The target is a cobalamin biosynthesis protein from Bacillales, or possibly one domain of it: MNLEGFSKHLLICNGATCTRNGAEEVTETIREEVKKLELQNEIHTTKTLCNGQCKHGPIVVLYPHGTWYKKMNKEKSEELIRQLKEERSVNLDSELYYHDCKTFKNHESER

The starting binder is a 118-residue nanobody, numbered sequentially along its chain: QVQLQESGGGLVQAGGSLRLSCAASGTISSILIAGWYRQAPGKEREFVATIFINGLTNYADSVKGRFTISRDNAKNTVYLQMNSLKPEDTAVYYCAVILLSDGDENYWGQGTQVTVSS

In silico complex, binder last:
């Protein structure tokens, strides 16, 4: 996997509980929408193990922003990618965690 | 070609402590997500703790306040400090990682036995 040139990385939880709650559909929807909107060179996606929040799943994490989205579904997945294409603040009413802009600067500077 | 080597397991009395280590070697840059999972006899493998490349950690409710996950990115090593151990913590503990440079591939260790006697 080569992340050079990507501005965003979506981590899509596919642990056992998230899968039972529909994470495969979330993964496919995100990947299809990235293709439809021609974002394949801007947004990379990775399926991940259980990340400890699967009871709120399906979980998607947006890097480098650090926002965690809970209870993802097909509609929210489509809307996420549309809002990322517009490069406006993402508002899905599904945020579990957010980054406050003042922490983890080393992660942002290493790319 | 990533290999994970776990260490630190063993037998300990209830109330005791153990520290597990998981060293990643091979052709790797950075660990994106690392985690500890455990499997007791007759049960499914269950989540214990994860740590993300940005430092965020998550814990199973049953271990919060007793276990601490940490990482040393320079050594590609992940640790699990286990305090106040209980007999119900007895299990084989597995380390797993996802690397920043790899796609959807998950790497697992062989597991290390932790046995907590009452």
């Amino acid at each position: 996997m080569n992340l050079e040139g990507f501005s965003k990385h979506l981590l899509i939880c596919n642990g056992a509980t998230c899968t039972r709650n529909g994470a495969e559909e979330v993964t496919e929807t995100i990947r299809e929408e990235v293709k439809k909107l021609e974002l394949q060179n801007e947004i990379h996606t990775t399926k991940t193990l259980c990340n400890g929040q699967c009871k709120h799943g399906p979980i998607v994490v947006l890097y480098p922003h650090g926002t965690w989205y809970k209870k993802m579904n097909k509609e929210k997945s489509e809307e996420l990618i549309r809002q990322l294409k517009e490069e406006r603040s993402v508002n899905l009413d599904s945020e579990l965690y957010y980054h406050d802009c003042k922490t983890f600067k080393n992660h942002e500077s290493e790319r | 070609q990533v290999q994970l080597q776990e260490s630190g397991g063993g037998l300990v009395q209830a109330g005791g402590s153990l520290r597990l280590s998981c060293a990643a070697s091979g052709t790797i840059s950075s660990i994106l997500i690392a985690g500890w999972y455990r499997q007791a006899p007759g049960k499914e493998r269950e989540f214990v703790a994860t740590i993300f490349i940005n430092g965020l950690t998550n814990y199973a409710d049953s271990v919060k306040g007793r276990f601490t996950i940490s990482r040393d990115n320079a050594k590609n090593t992940v640790y699990l400090q286990m305090n106040s151990l209980k007999p119900e913590d007895t299990a084989v503990y597995y380390c797993a990682v996802i690397l920043l440079s790899d796609g959807d591939e998950n790497y697992w260790g062989q597991g290390t036995q932790v046995t907590v006697s009452s």

The site lies mostly on the target's strands and loops. It includes the N-terminus, H9 and L11, the stretch from H44 to Q53, an aromatic group made up of Y63, W68 and F104, and R31 on a helix. No experimental measurements are used here, so every structure and binding effect is a computational prediction. Each mutant is made from the best design so far, called the template, and is compared with it. The first template is the starting nanobody, which the prediction cannot place reliably on the target.

The first mutant is D104T, which trades an acidic side chain in the binder's CDR3 for a small neutral one. With no dependable pose, D104 has no assignable partners. Introduce D104T and what you get is a decline in predicted binding. The mutant's position is just as uncertain, so contacts cannot explain the drop, and D104 stays.

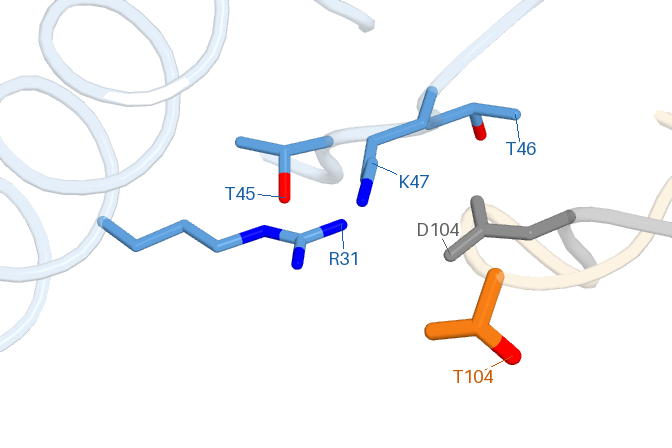
D104T near target R31, T45, T46 and K47, with the old side chain in gray, the new one in orange and target residues in blue. Each close-up shows one of several predicted models, with close polar atoms joined by dashes; some don't hold up in repeat predictions, and the text doesn't count them.

N54G removes a small amide side chain from CDR2, again with no known contacts to go on. Predicted binding after N54G is on par with that of the template. Glycine allows the backbone more freedom, but the binder still finds no settled position, and the replacement is not kept.

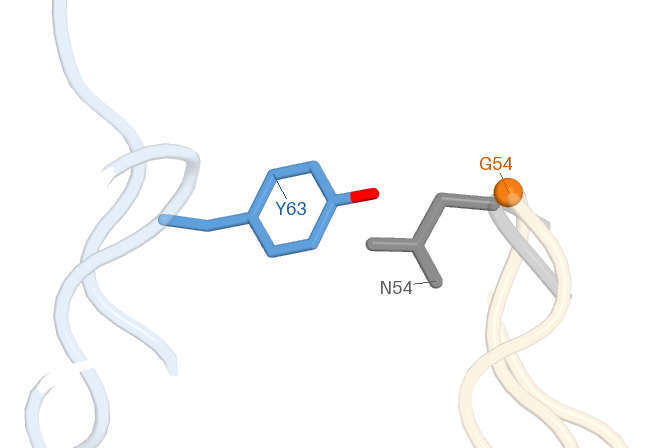
N54G beside target Y63, with the old binder laid onto the new pose.

N106L exchanges a polar CDR3 residue, whose partners are also unknown, for a hydrophobic one. For this variant, the computed strength of binding shrinks. The complex remains poorly defined and offers no structural reason. The template keeps N106.

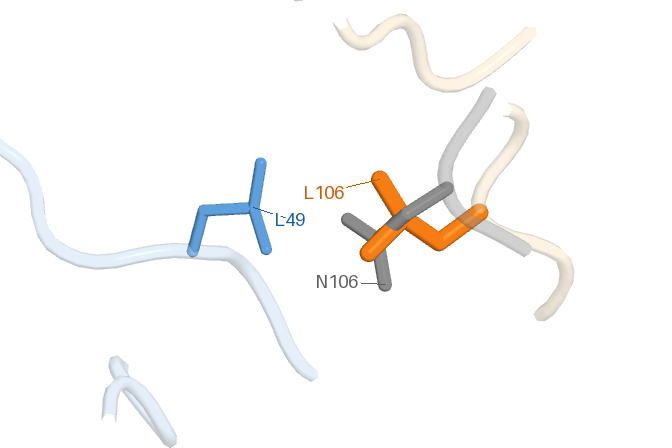
N106L near target L49.

The next mutant combines I98Y, D102Y and G103I, adding considerable bulk to CDR3 and removing a charge. None of the old residues has an established contact. Checked in silico, the set looks like a downgrade. No reliable pose emerges, the loss cannot be assigned to any one replacement, and all three are dropped.

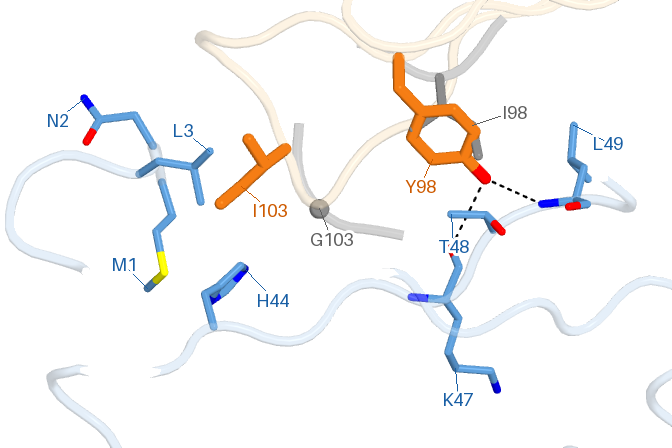
I98Y and G103I with target M1, N2, L3, H44, K47, T48 and L49.

L32V, N54Q and I98V make a small change in each CDR, shortening two aliphatic side chains and lengthening an amide. The old residues again have no assignable partners. Introduce the three and what you get is an improvement in predicted binding, along with a well-defined pose. The binder's V32 rests against target L11, and V98 against target T48. Its Q54 lies along target Y63 and P64 and hydrogen-bonds to the P64 backbone. Compact valines may let the loops sit closer while glutamine supplies reach, but no mutant separates these effects. This design becomes the template.

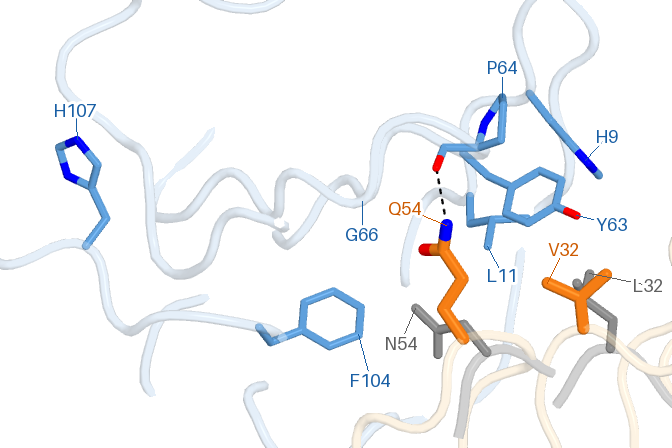
N54Q and L32V with target H9, L11, Y63, P64, G66 and F104.

F52L, N58I and D104M come next, as a group. In the template, F52 of CDR2 touches target L11, N51 and W68, while N58 hydrogen-bonds to target Q53 and the N51 backbone. D104 forms a salt bridge with target R31, leans on K47 and hydrogen-bonds to its backbone. Predicted binding after these replacements is far worse than that of the template, and the pose dissolves. Isoleucine and methionine cannot reproduce the polar side-chain interactions they displace, which is a plausible cause, though this mutant cannot apportion the damage. The set is discarded.

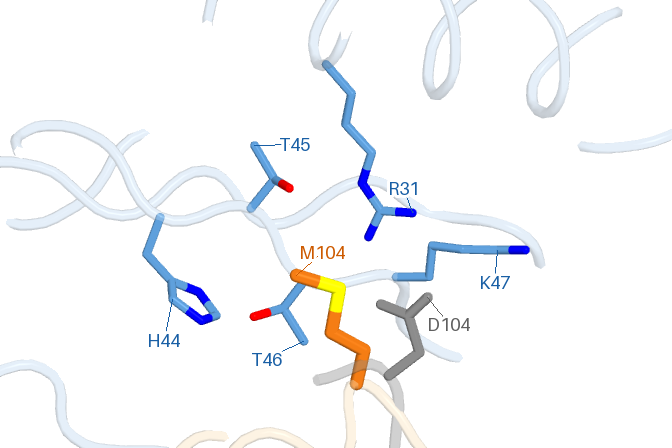
D104M with target R31, H44, T45, T46 and K47.

I33D puts a carboxylate in CDR1, where isoleucine sits against target L11 and T48. For the I33D variant, the modelled strength of binding shrinks, and the binder no longer has a trustworthy placement. The likely trouble is that a charge pays heavily for leaving water, and neither leucine nor threonine can neutralize it. I33 is retained.

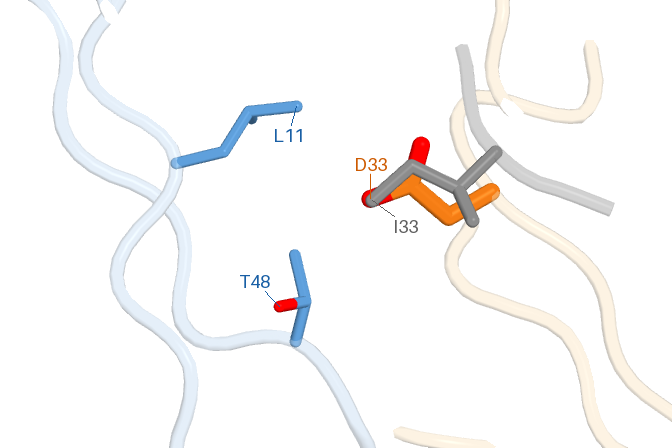
I33D beside target L11 and T48.

D102G strips the side chain from a CDR3 residue that makes no lasting contact with the target. The computed result looks like a wash. Glycine finds no partner either, suggesting that this aspartate contributes little in the present pose. The template is unchanged.

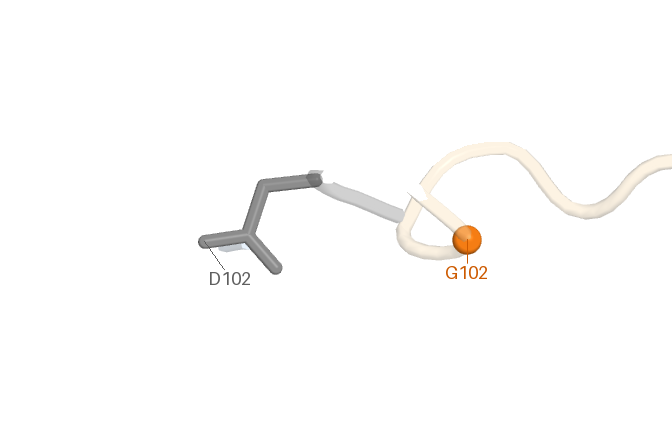
D102G, with the old binder laid onto the new pose and no target residue close enough to be drawn.

I33L returns to the CDR1 isoleucine that touches target L11 and T48, this time altering only its branching. Introduce I33L and what you get is no real shift in predicted binding. The leucine meets target N51 instead of the earlier partners. One modest contact patch seems to be traded for another of similar worth, and the replacement is not adopted.

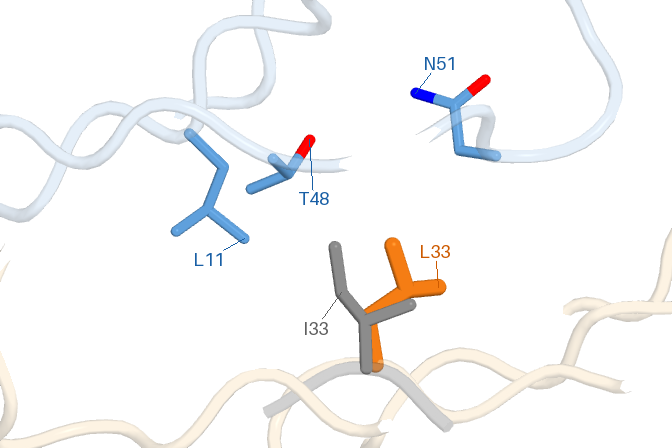
I33L with target L11, T48 and N51.

D104K reverses the charge of the CDR3 residue that pairs with target R31 and holds the backbone of target K47. Binding after D104K is predicted to be far worse than that of the template, with no stable pose left. Lysine cannot form the salt bridge and would bring a positive charge toward two basic target residues. The earlier decline with neutral threonine also fits the idea that the acid itself is valuable. D104 stays.

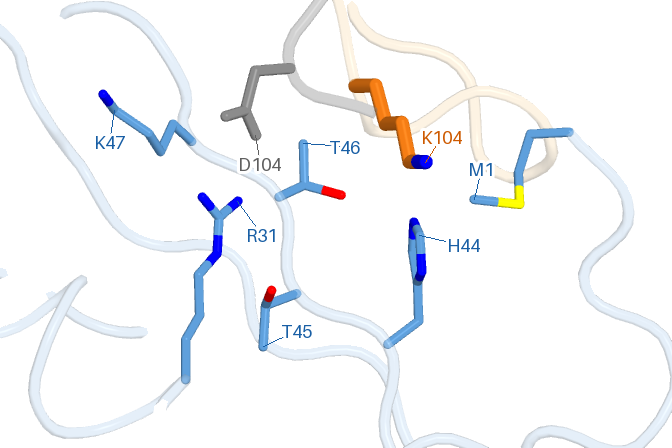
D104K with target M1, R31, H44, T45, T46 and K47.

I33Q offers a longer, neutral polar side chain in place of the isoleucine lying against target L11 and T48. For this variant, the predicted strength of binding grows. Q33 hydrogen-bonds to the backbone of target L49 and C50 and nestles against L49, and the pose shifts. The binder's V32 picks up target H9 and T46, and its L100 reaches target N2. CDR2 gives some ground: I53 leaves target Y63, Q54 loses its bond to the P64 backbone, and N58 loses its bond to target Q53.

The series at position 33 suggests that the spot accepts uncharged side chains and favors one able to bond to the target's main chain. Leucine has no polar group to offer, while aspartate is shorter, charged and unable to donate a hydrogen bond. Some of the gain may also come from the new seating. I33Q joins the template.

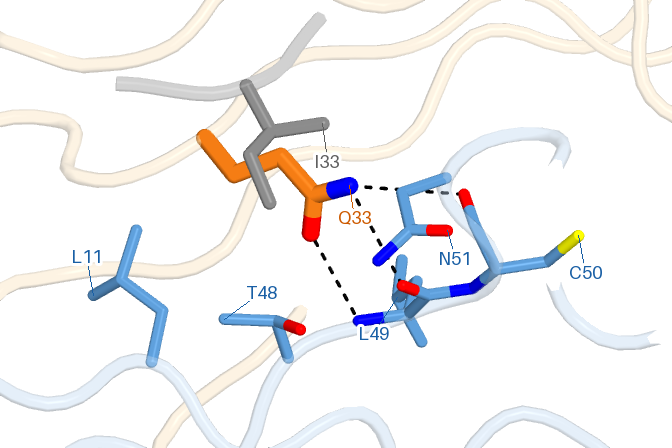
I33Q with target L11, T48, L49, C50 and N51.

L56R places a long, positive side chain in CDR2, where leucine contacts the target's aromatic Y63, W68 and F104. Checked computationally, it looks like a draw. Arginine gives up those partners and lies against target Y97, which perhaps makes up for the loss. The template keeps L56.

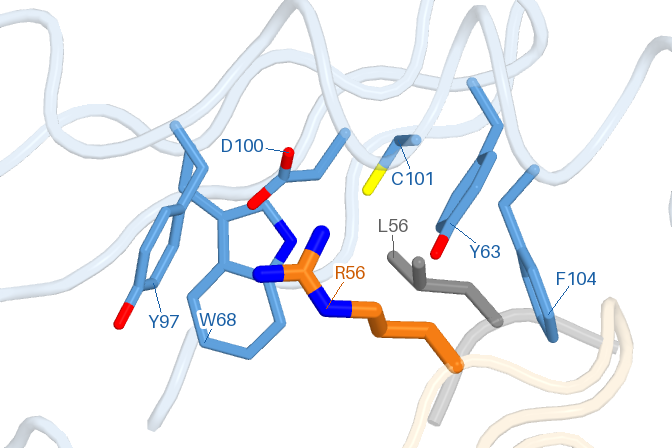
L56R with target Y63, W68, Y97, D100, C101 and F104.

L56Q substitutes a neutral amide for that same leucine among target Y63, W68 and F104. Introduce L56Q and what you get is an improvement in computed binding. Q56 stays against Y63 and F104 and adds hydrogen bonds to Y63 and the backbone of target G66. The binder's I53 also regains its contact with Y63. Glutamine appears to suit the edge of this aromatic patch because it keeps much of leucine's packing while satisfying nearby polar groups, whereas arginine leaves the patch. L56Q is carried forward.

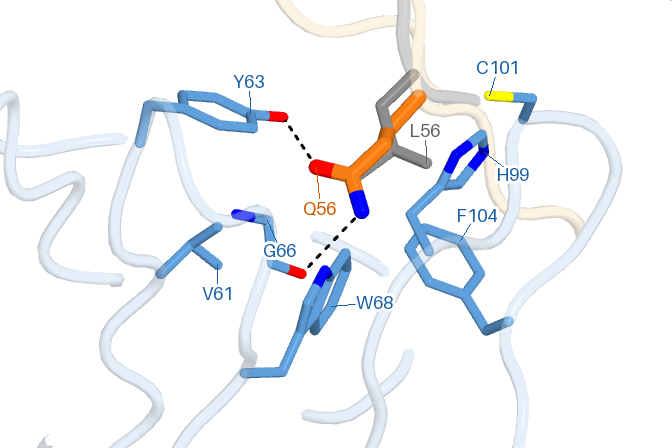
L56Q with target V61, Y63, G66, W68 and F104.

The next mutant carries T57N in CDR2 with S101G and D104Q in CDR3. The binder's T57 has no consistent partner, S101 only grazes target M1 and H44, and D104 still engages target R31 and K47. Predicted binding after these replacements is worse than that of the template. N57 remains idle, and G101 brushes the same residues as serine plus target T45 and T46. Q104 still touches K47 but loses both the salt bridge and the backbone hydrogen bond.

Contacts appear elsewhere, with binder Q56 against target G66, V98 against T48, and the D102 backbone bonding to R31, but they do not make up the difference. Losing the acid is the likeliest cause given the other mutants at 104, although it is not isolated here. None of the three is kept.

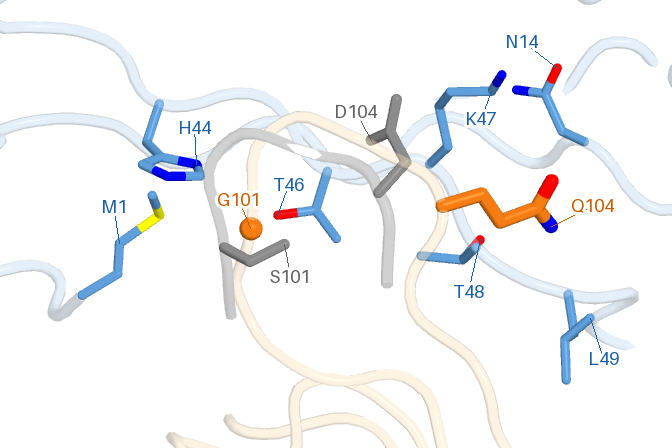
D104Q and S101G with target M1, H44, T46, K47, T48 and L49.

F52L is now made alone, replacing a CDR2 ring that touches target L11, N51, Y63 and W68. For the F52L variant, the modelled strength of binding grows. Leucine keeps L11, Y63 and W68 and lets go of N51. A smaller, more adaptable hydrophobe may fit this space with less crowding, though the contacts alone do not account for the gain. The result also points to N58I or D104M as the source of the earlier collapse, with the caution that the template has since changed. F52L enters the template.

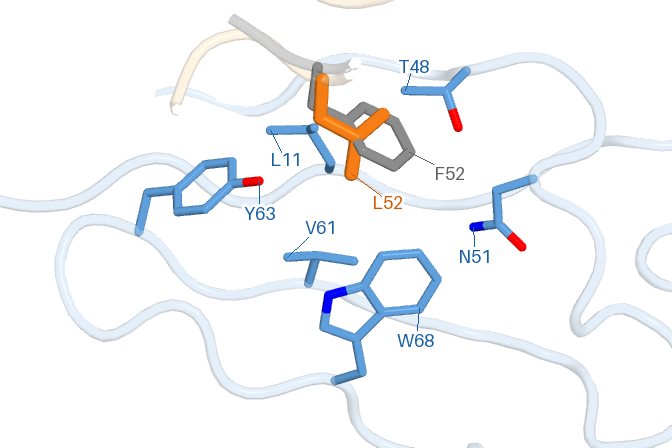
F52L with target L11, T48, N51, V61, Y63 and W68.

S29F puts a large aromatic ring on a CDR1 position that only skims target M1. In silico, it looks like a wash. Phenylalanine makes no persistent contact, so its extra surface apparently goes unused, and S29 remains.

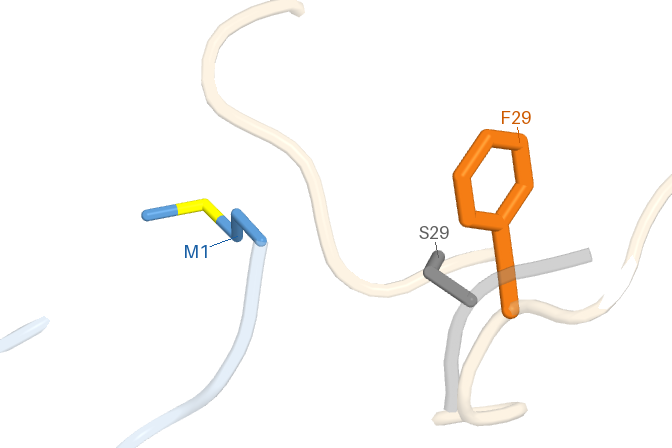
S29F near target M1.

E105L swaps an acid for a hydrophobe at a CDR3 position with no regular target partner. Introduce E105L and what you get is essentially no shift in predicted binding. Leucine does not engage the target either. Unlike the charge on neighboring D104, this one seems dispensable, but removing it brings no benefit and E105 is left in place.

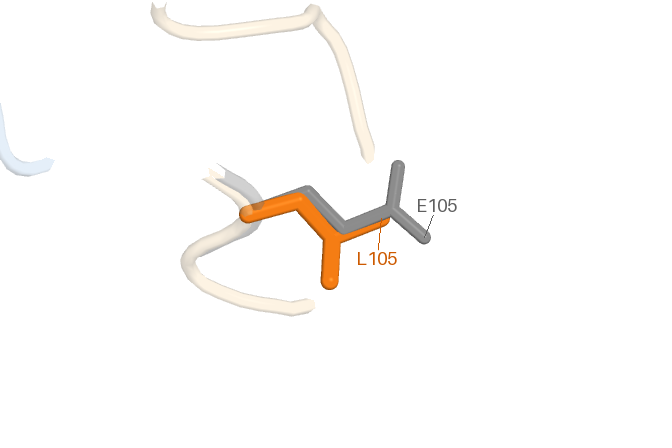
E105L, with no target residue close enough to be drawn.

The best design overall carries L32V, I33Q, F52L, N54Q, L56Q and I98V. It is predicted to bind far better than the starting nanobody, with a confidently modelled interface, and its sequence is: QVQLQESGGGLVQAGGSLRLSCAASGTISSIVQAGWYRQAPGKEREFVATILIQGQTNYADSVKGRFTISRDNAKNTVYLQMNSLKPEDTAVYYCAVVLLSDGDENYWGQGTQVTVSS

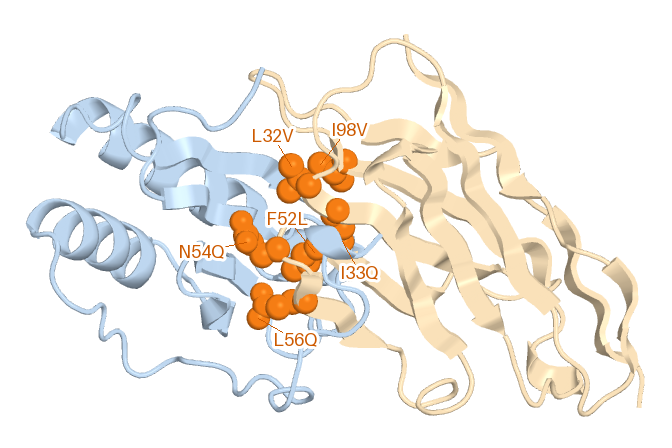
The whole final complex, with the target in pale blue, the binder in pale orange and the side chains that differ from the start as orange spheres.

The predictions favor a binder that grips the target's L49 to G52 loop with both hydrogen bonds and packing. A neutral amide at binder position 33 bonds to the backbone of L49 and C50, while framework Y37 bonds to the C50 backbone and N58 to that of N51. The binder's V98 and W108 close in on L49, with F47 and T50 covering the rest of the loop. These supporting residues are not tested individually, so the case for them is mainly structural.

On the adjoining strands, the predictions favor modest hydrophobes: valine at binder position 32 against target H9, L11 and T46, and leucine over phenylalanine at 52 against target L11, Y63 and W68. Position 56 does best with glutamine, which in the final model lies among the target's aromatic rings and hydrogen-bonds to Y63, W68 and the G66 backbone. The binder's I53 and Q54 add further contact with Y63.

In CDR3, the predictions favor aspartate at 104, facing target R31 and K47, while binder residues 100 to 102 meet the target's N-terminus and H44. They weigh against neutralizing or, above all, reversing the charge at 104, and against placing an acid at 33. They show nothing to gain from the replacements at 29 and 105, or from glycine at 102, where the new side chains make no steady contact with the target.